# Nanobody substitutions at the surface of a Helicobacter DUF2018 protein

The nanobody covered a largely helical surface of a DUF2018 domain-containing protein from an unclassified Helicobacter, where hydrophobic side chains lay among acidic residues and loops.

Target sequence: MDKIEQNELLDEIIMMLMAALSLAGVKDESMDKALEEYQNIVEEMDDDAIYDYKAVRDIILKLKNTKRELFK

Starting nanobody: EVQLQASGGGFVQPGGSLRLSCAASGATLNFSIVGWFRQAPGKEREFVSAIINIGRVYHYYADSVKGRFTISRDNSKNTVYLQMNSLRAEDTATYYCAWRHYSYSNLGEVYWGQGTQVTVSS

Folding the sequences together gives this model.
């Protein structure tokens, strides 16, 4: 199966994550760094940890507390 | 600028193994999708495998290669691998890696590597 359709859904998810980071205060010029740091936090999670909207929220809050230079 | 180098193709007998590599410069594996595709002469390009590095890491395989091929990554080398075991004549094709990277200024642009030939024959 071609994964192009699944890639389109991932594009929407990424745009939503960028919007969430922006609303949380991430500066436009820091968005790429914020995405990288977000992903670094996810990769430190245990393999069996639940990745739901609360996990995403908590990661964004952790990013805001630990990488304050990325935020307005 | 993103540049991709696909390598590791070759000639192998049925039942043999090869490992393909796709190394990138100008992009990181973080927030990316890397896929392997293949095309035999006279056939349409088909999906083989993908690793999705957005949120959790996810691995996908075409039904024809499940159990025989394994996709993996090495972040320190910015490289994705396709381990191909139990190769069959129908696996003969040019293999291409494709890299979809997300950034503030580049929402999902796809970059393609040059193909690497895999030939499975007696």

All structures and effects came from computation, and none was measured experimentally. Residues were numbered sequentially along each chain, without an antibody numbering scheme. Each mutant was built on and compared with the current lead, the best design up to that point.

## CDR1 and CDR2, with flanking CDR3 sites

F31L + I52V, in CDR1 and CDR2 respectively, was predicted to be neutral and was not retained. F31 had lain against target I14, L17, L35, Y38 and Q39, whereas leucine kept only L35. Valine merely grazed target L10, which I52 had pressed against, and binder Y104 lost its hydrogen bond to target D28. The contacts did not explain why these losses were tolerated.

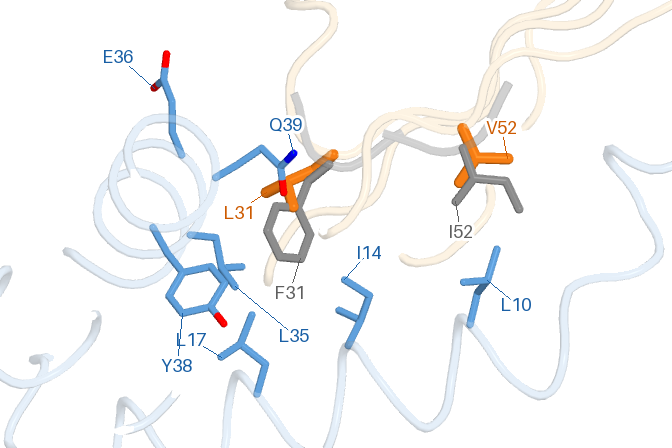
F31L + I52V near target L10, I14, L17 and L35, with old side chains in gray, new ones in orange and target residues in blue. In every panel, a dashed line is a polar contact in that particular model; the description keeps to bonds found in a majority of the models.

R56G in CDR2 was predicted to weaken binding. The arginine had hydrogen-bonded to the backbone of target D46 and D47 and rested on Y51, while the mutant could not be placed reliably. Removing the side chain probably cost an anchor on this acidic loop.

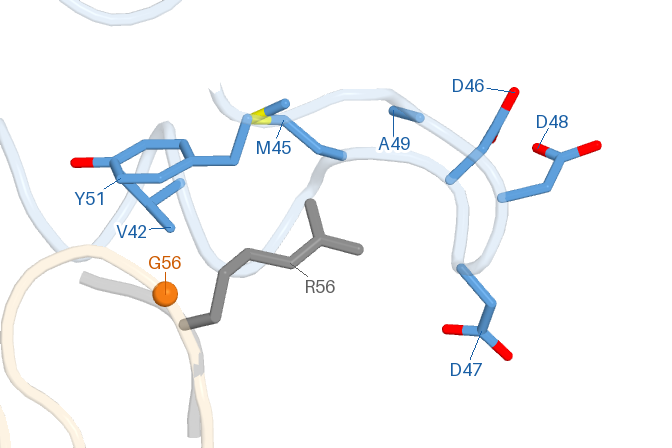
R56G beside target D46, D47 and Y51.

The CDR1 substitution T28Y was predicted to be tolerated, leaving the current lead unchanged. Threonine had only brushed target E36, and tyrosine brushed D32 and E36, suggesting a peripheral site with little for a ring to cover.

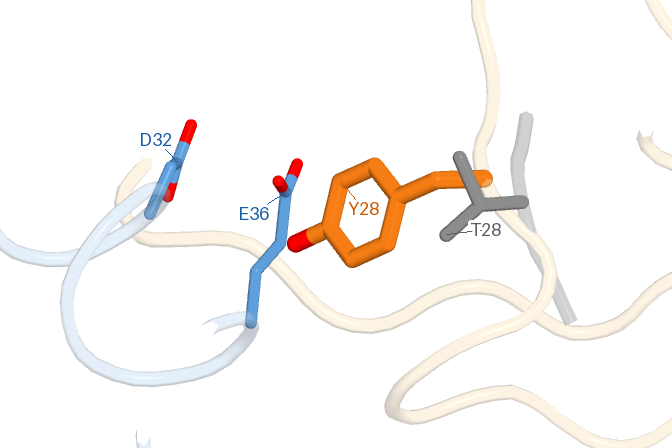
T28Y near target D32 and E36.

R56V + S103L underperformed in silico and had no dependable binding orientation. Valine could not supply arginine's side-chain hydrogen bonds to the target loop, while S103 in CDR3 had only skimmed target M18 and D32. The result resembled R56G, although a cost from S103L could not be excluded.

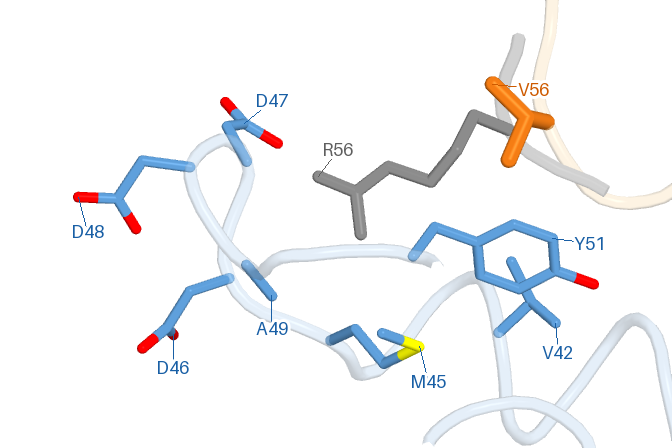
R56V beside target D46, D47 and Y51.

By the model, I54N + G108H was less likely to bind, and its placement was uncertain. I54 in CDR2 had leaned on target I14, and G108 in CDR3 had lightly touched target D11. A polar group on a hydrophobic patch or added bulk in CDR3 might have been responsible. The starting design remained the current lead.

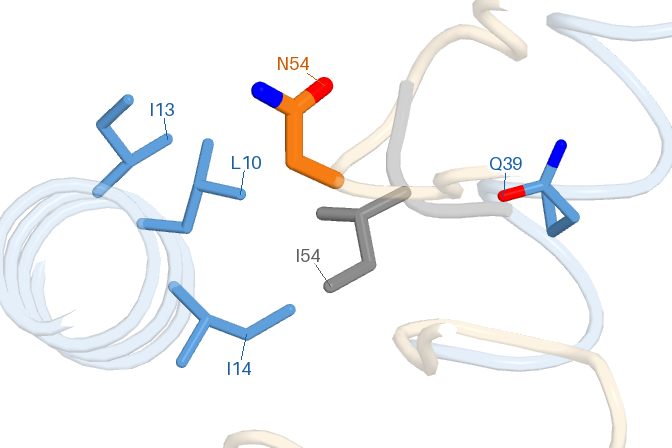
I54N near target L10, I13 and I14.

L29S in CDR1 was predicted to strengthen binding greatly and became the current lead. Leucine had made no persistent target contact, and serine only grazed target E36. Elsewhere, binder N53 gained contact with target Q39 and a hydrogen bond to E43, while binder R73 lost its salt bridge to E43 and binder Y102 its packing against target D11. The benefit may therefore have been indirect, arising from a change in how the loops were seated.

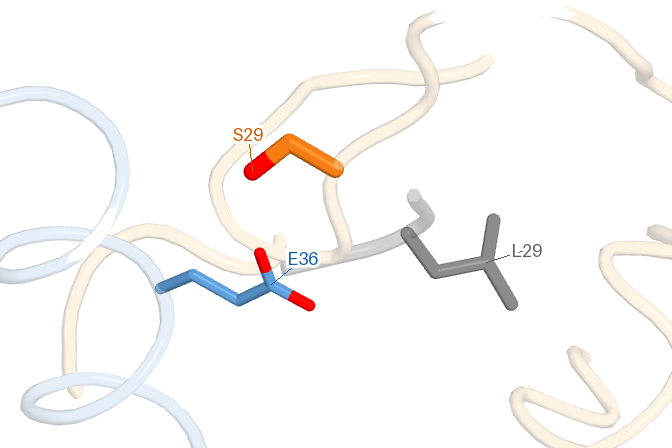
L29S near target E36, with the old binder superimposed on the new pose.

## CDR3 and CDR2 along the helices and acidic loop

L107F in CDR3 was predicted to be beneficial and was carried forward. Leucine had contacted target M15 and M18, and phenylalanine kept both while reaching D11 and I14. The broader ring apparently covered more of this mostly hydrophobic helix face.

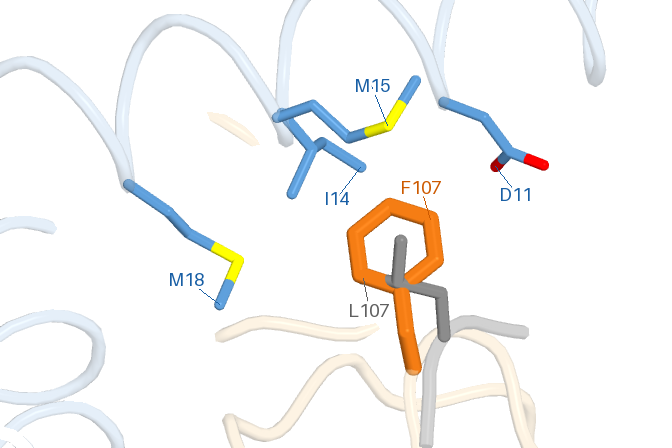
L107F with target D11, I14, M15 and M18.

G55R in CDR2 was predicted to be severely damaging. The glycine backbone had hydrogen-bonded to target Q39, whereas arginine lay against V42 and Y51 instead. Binder N30 and N53 lost their hydrogen bonds to target N40 and E43, and binder I54 lost its packing against target I14. New contacts from binder F47 and Y102 to target K3 and L10 did not compensate, suggesting that the bulky side chain had displaced its neighbours.

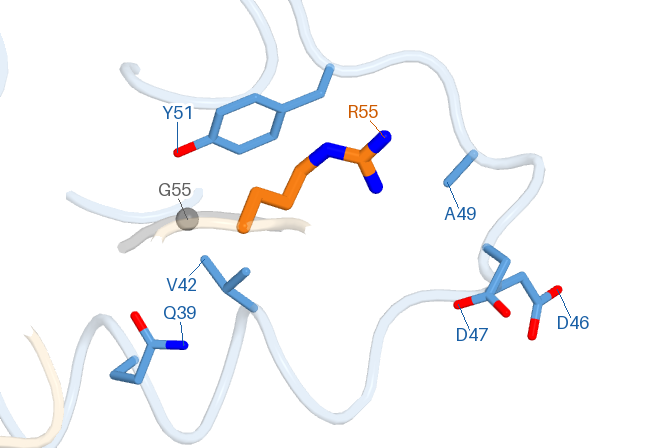
G55R among target Q39, V42 and Y51.

A deleterious effect was predicted for R56K. In the current lead, arginine contacted target M45 and Y51 and hydrogen-bonded to the backbone of D46 and A49. Lysine kept Y51 and bonded to the D47 and A49 backbone but lost M45, and binder F47 lost contact with target M1. Positive charge alone thus seemed insufficient, perhaps because arginine's flat guanidinium group offers both a packing surface and several hydrogen-bond donors.

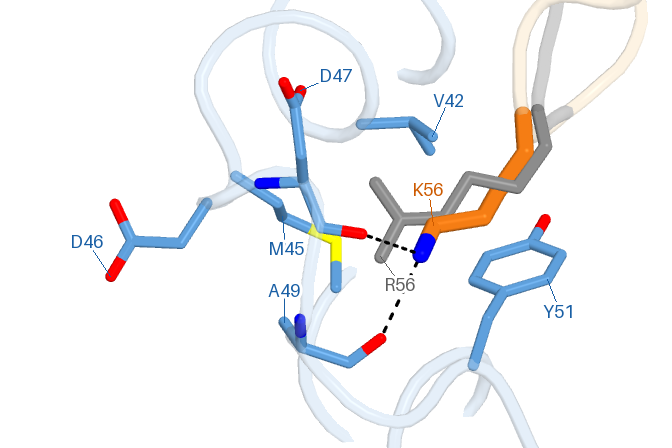
R56K beside target M45, D46, D47, A49 and Y51.

I52Q + H101V outperformed the current lead in silico and replaced it. Glutamine in CDR2, like the isoleucine before it, scarcely reached target L10, and neither residue at CDR3 position 101 engaged the target consistently. Binder I33 also lost its packing against target L10. The contacts did not account for the gain, and neither substitution was tested alone.

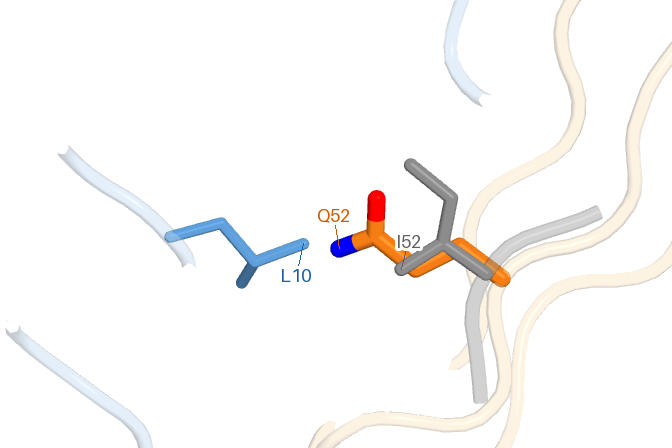
I52Q near target L10.

## The target's N-terminal segment and helix contacts

R100H in CDR3 was predicted to weaken binding. Arginine had formed a salt bridge with target D11, hydrogen-bonded to Q6 and the backbone of I4 and E5, and rested against I4. Histidine made no lasting contact, binder I33 and F37 lost their packing against target I4, and binder F47 lost target D2. The long, charged arginine had probably held the target's N-terminal segment against the nanobody.

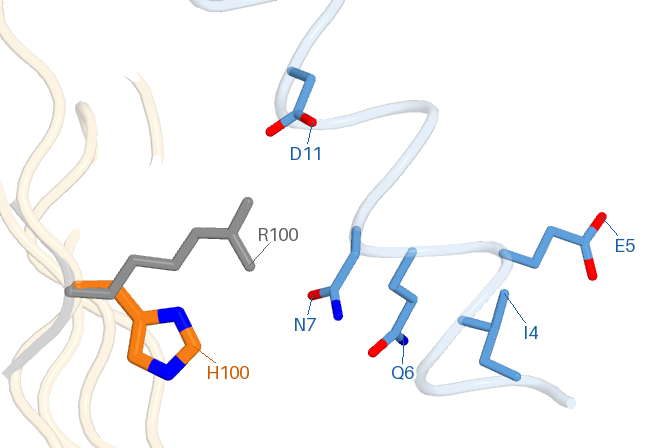
R100H with target I4, E5, Q6 and D11.

G55T + V110K was far less likely to bind, by the model. Threonine kept the backbone hydrogen bond to target Q39 and added contact with Y51, but lysine in CDR3 only brushed target I4 and E5, where valine had sat against I4. Binder N30 lost its contacts with target Q39 and N40, and binder R56 exchanged contact with target M45 for a bond to the D47 backbone. The parallel with G55R suggested crowding at position 55, although V110K may also have contributed.

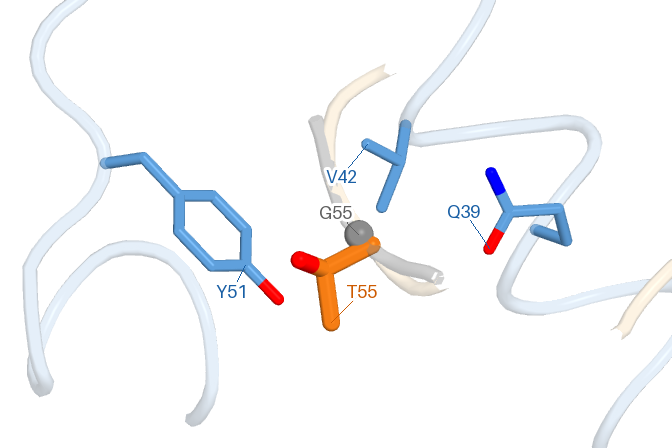
G55T among target Q39, V42 and Y51.

Y102W in CDR3 was predicted to be neutral and was not kept. Tryptophan preserved the hydrogen bond to target D11 and the contact with I14 while adding L10, and binder F47 shifted from target D2 to K3. Either aromatic hydrogen-bond donor appeared to suit the site.

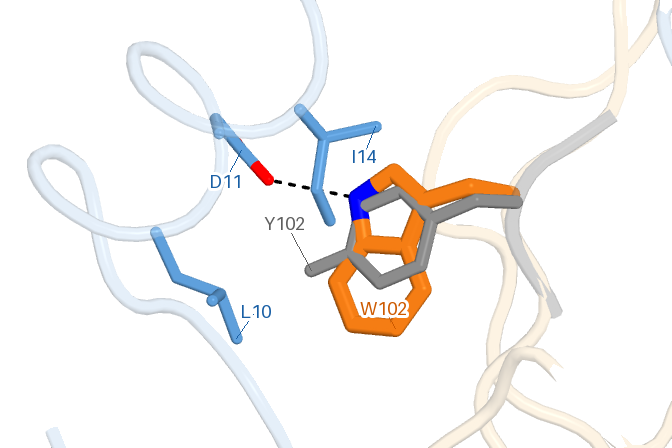
Y102W with target L10, D11 and I14.

Y104L, also in CDR3, performed about as well as the current lead in silico and did not replace it. Leucine retained contact with target D28 and the backbone hydrogen bond to D32, but lost tyrosine's hydrogen bond to D28 and its contact with M31. Binder F47 again moved from target D2 to K3. The main chain may have mattered more here than the ring.

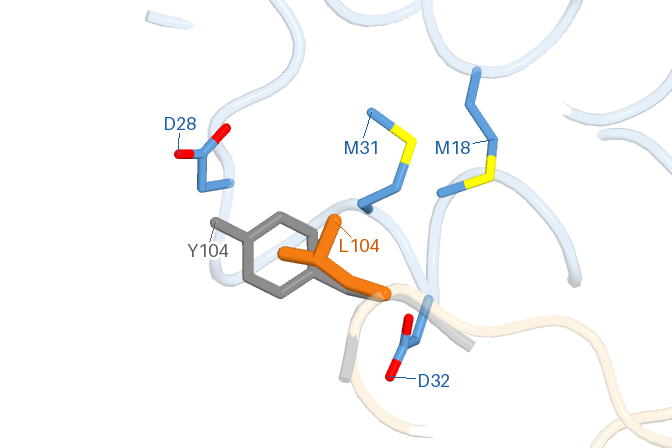
Y104L near target D28, M31 and D32.

## The hydrophobic side chains of CDR1

F31T was predicted to be deleterious. Phenylalanine had nestled among target I14, L17, L35 and Q39, whereas threonine only skimmed I14, L35 and Q39. Binder N30 and Q52 gained contacts with target E36 and L10, and binder R45 formed a salt bridge with target E5, while binder F47 lost target D2. Since leucine had been tolerated in the earlier double mutant, threonine was probably too small or too polar for this patch.

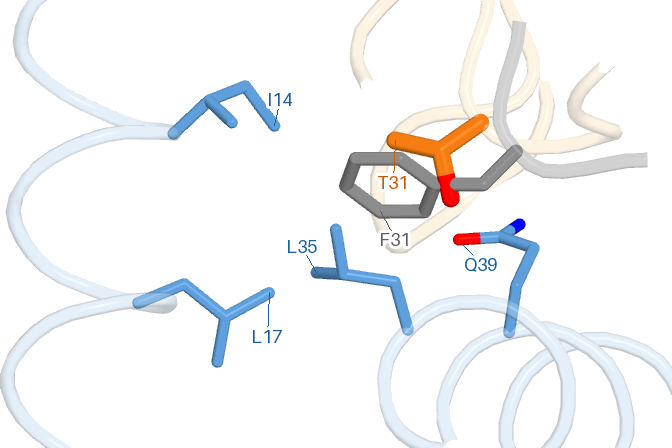
F31T among target I14, L17, L35 and Q39.

I33L underperformed in silico. Both isomers contacted target K3 and I4, while binder Q52 gained contact with target L10 and binder F47 lost target D2. These shifts offered no clear explanation, as neutral mutants had also lost the D2 contact.

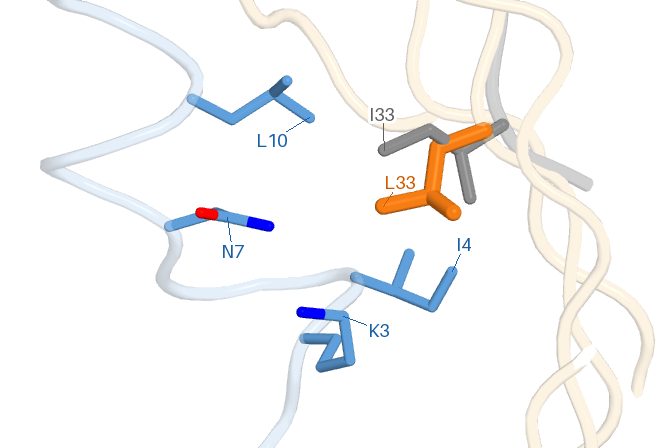
I33L near target K3, I4 and L10.

## The interface as a whole

The best design carried L29S + I52Q + H101V + L107F. It far outperformed the starting nanobody in silico, and its interface was modelled with confidence.

Final nanobody: EVQLQASGGGFVQPGGSLRLSCAASGATSNFSIVGWFRQAPGKEREFVSAIQNIGRVYHYYADSVKGRFTISRDNSKNTVYLQMNSLRAEDTATYYCAWRVYSYSNFGEVYWGQGTQVTVSS

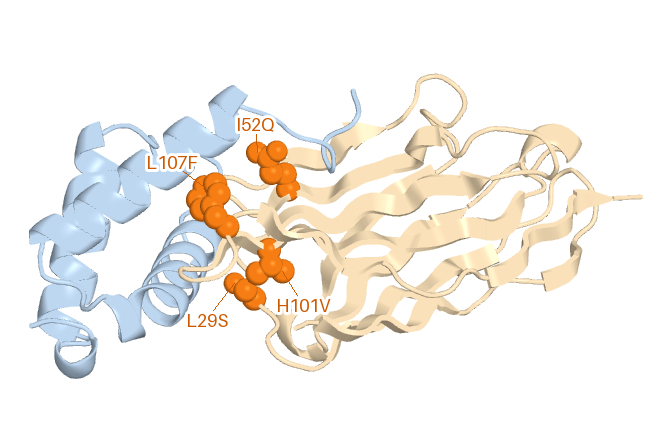
The final complex, with the target in pale blue, the binder in pale orange and side chains that differ from the start as orange spheres.

The predictions favored arginine at binder positions 56 and 100, reaching the backbone of the target's acidic loop and N-terminal segment, respectively. Between these anchors, they favored hydrophobic cover for the helices: phenylalanine at binder position 107, a sizeable nonpolar residue at 31 and, less certainly, isoleucine at 54. Binder position 102 accepted tyrosine or tryptophan beside target D11, and positions 28 and 104 tolerated the changes tried. Serine at 29 and the pair Q52 and V101 were preferred in the binder despite little direct contact.

The predictions argued against replacing either arginine, even with lysine at 56, and against threonine at 31 or leucine at 33. They also favored keeping binder G55 beside target Q39, since both mutants with a side chain there were predicted to bind far more weakly.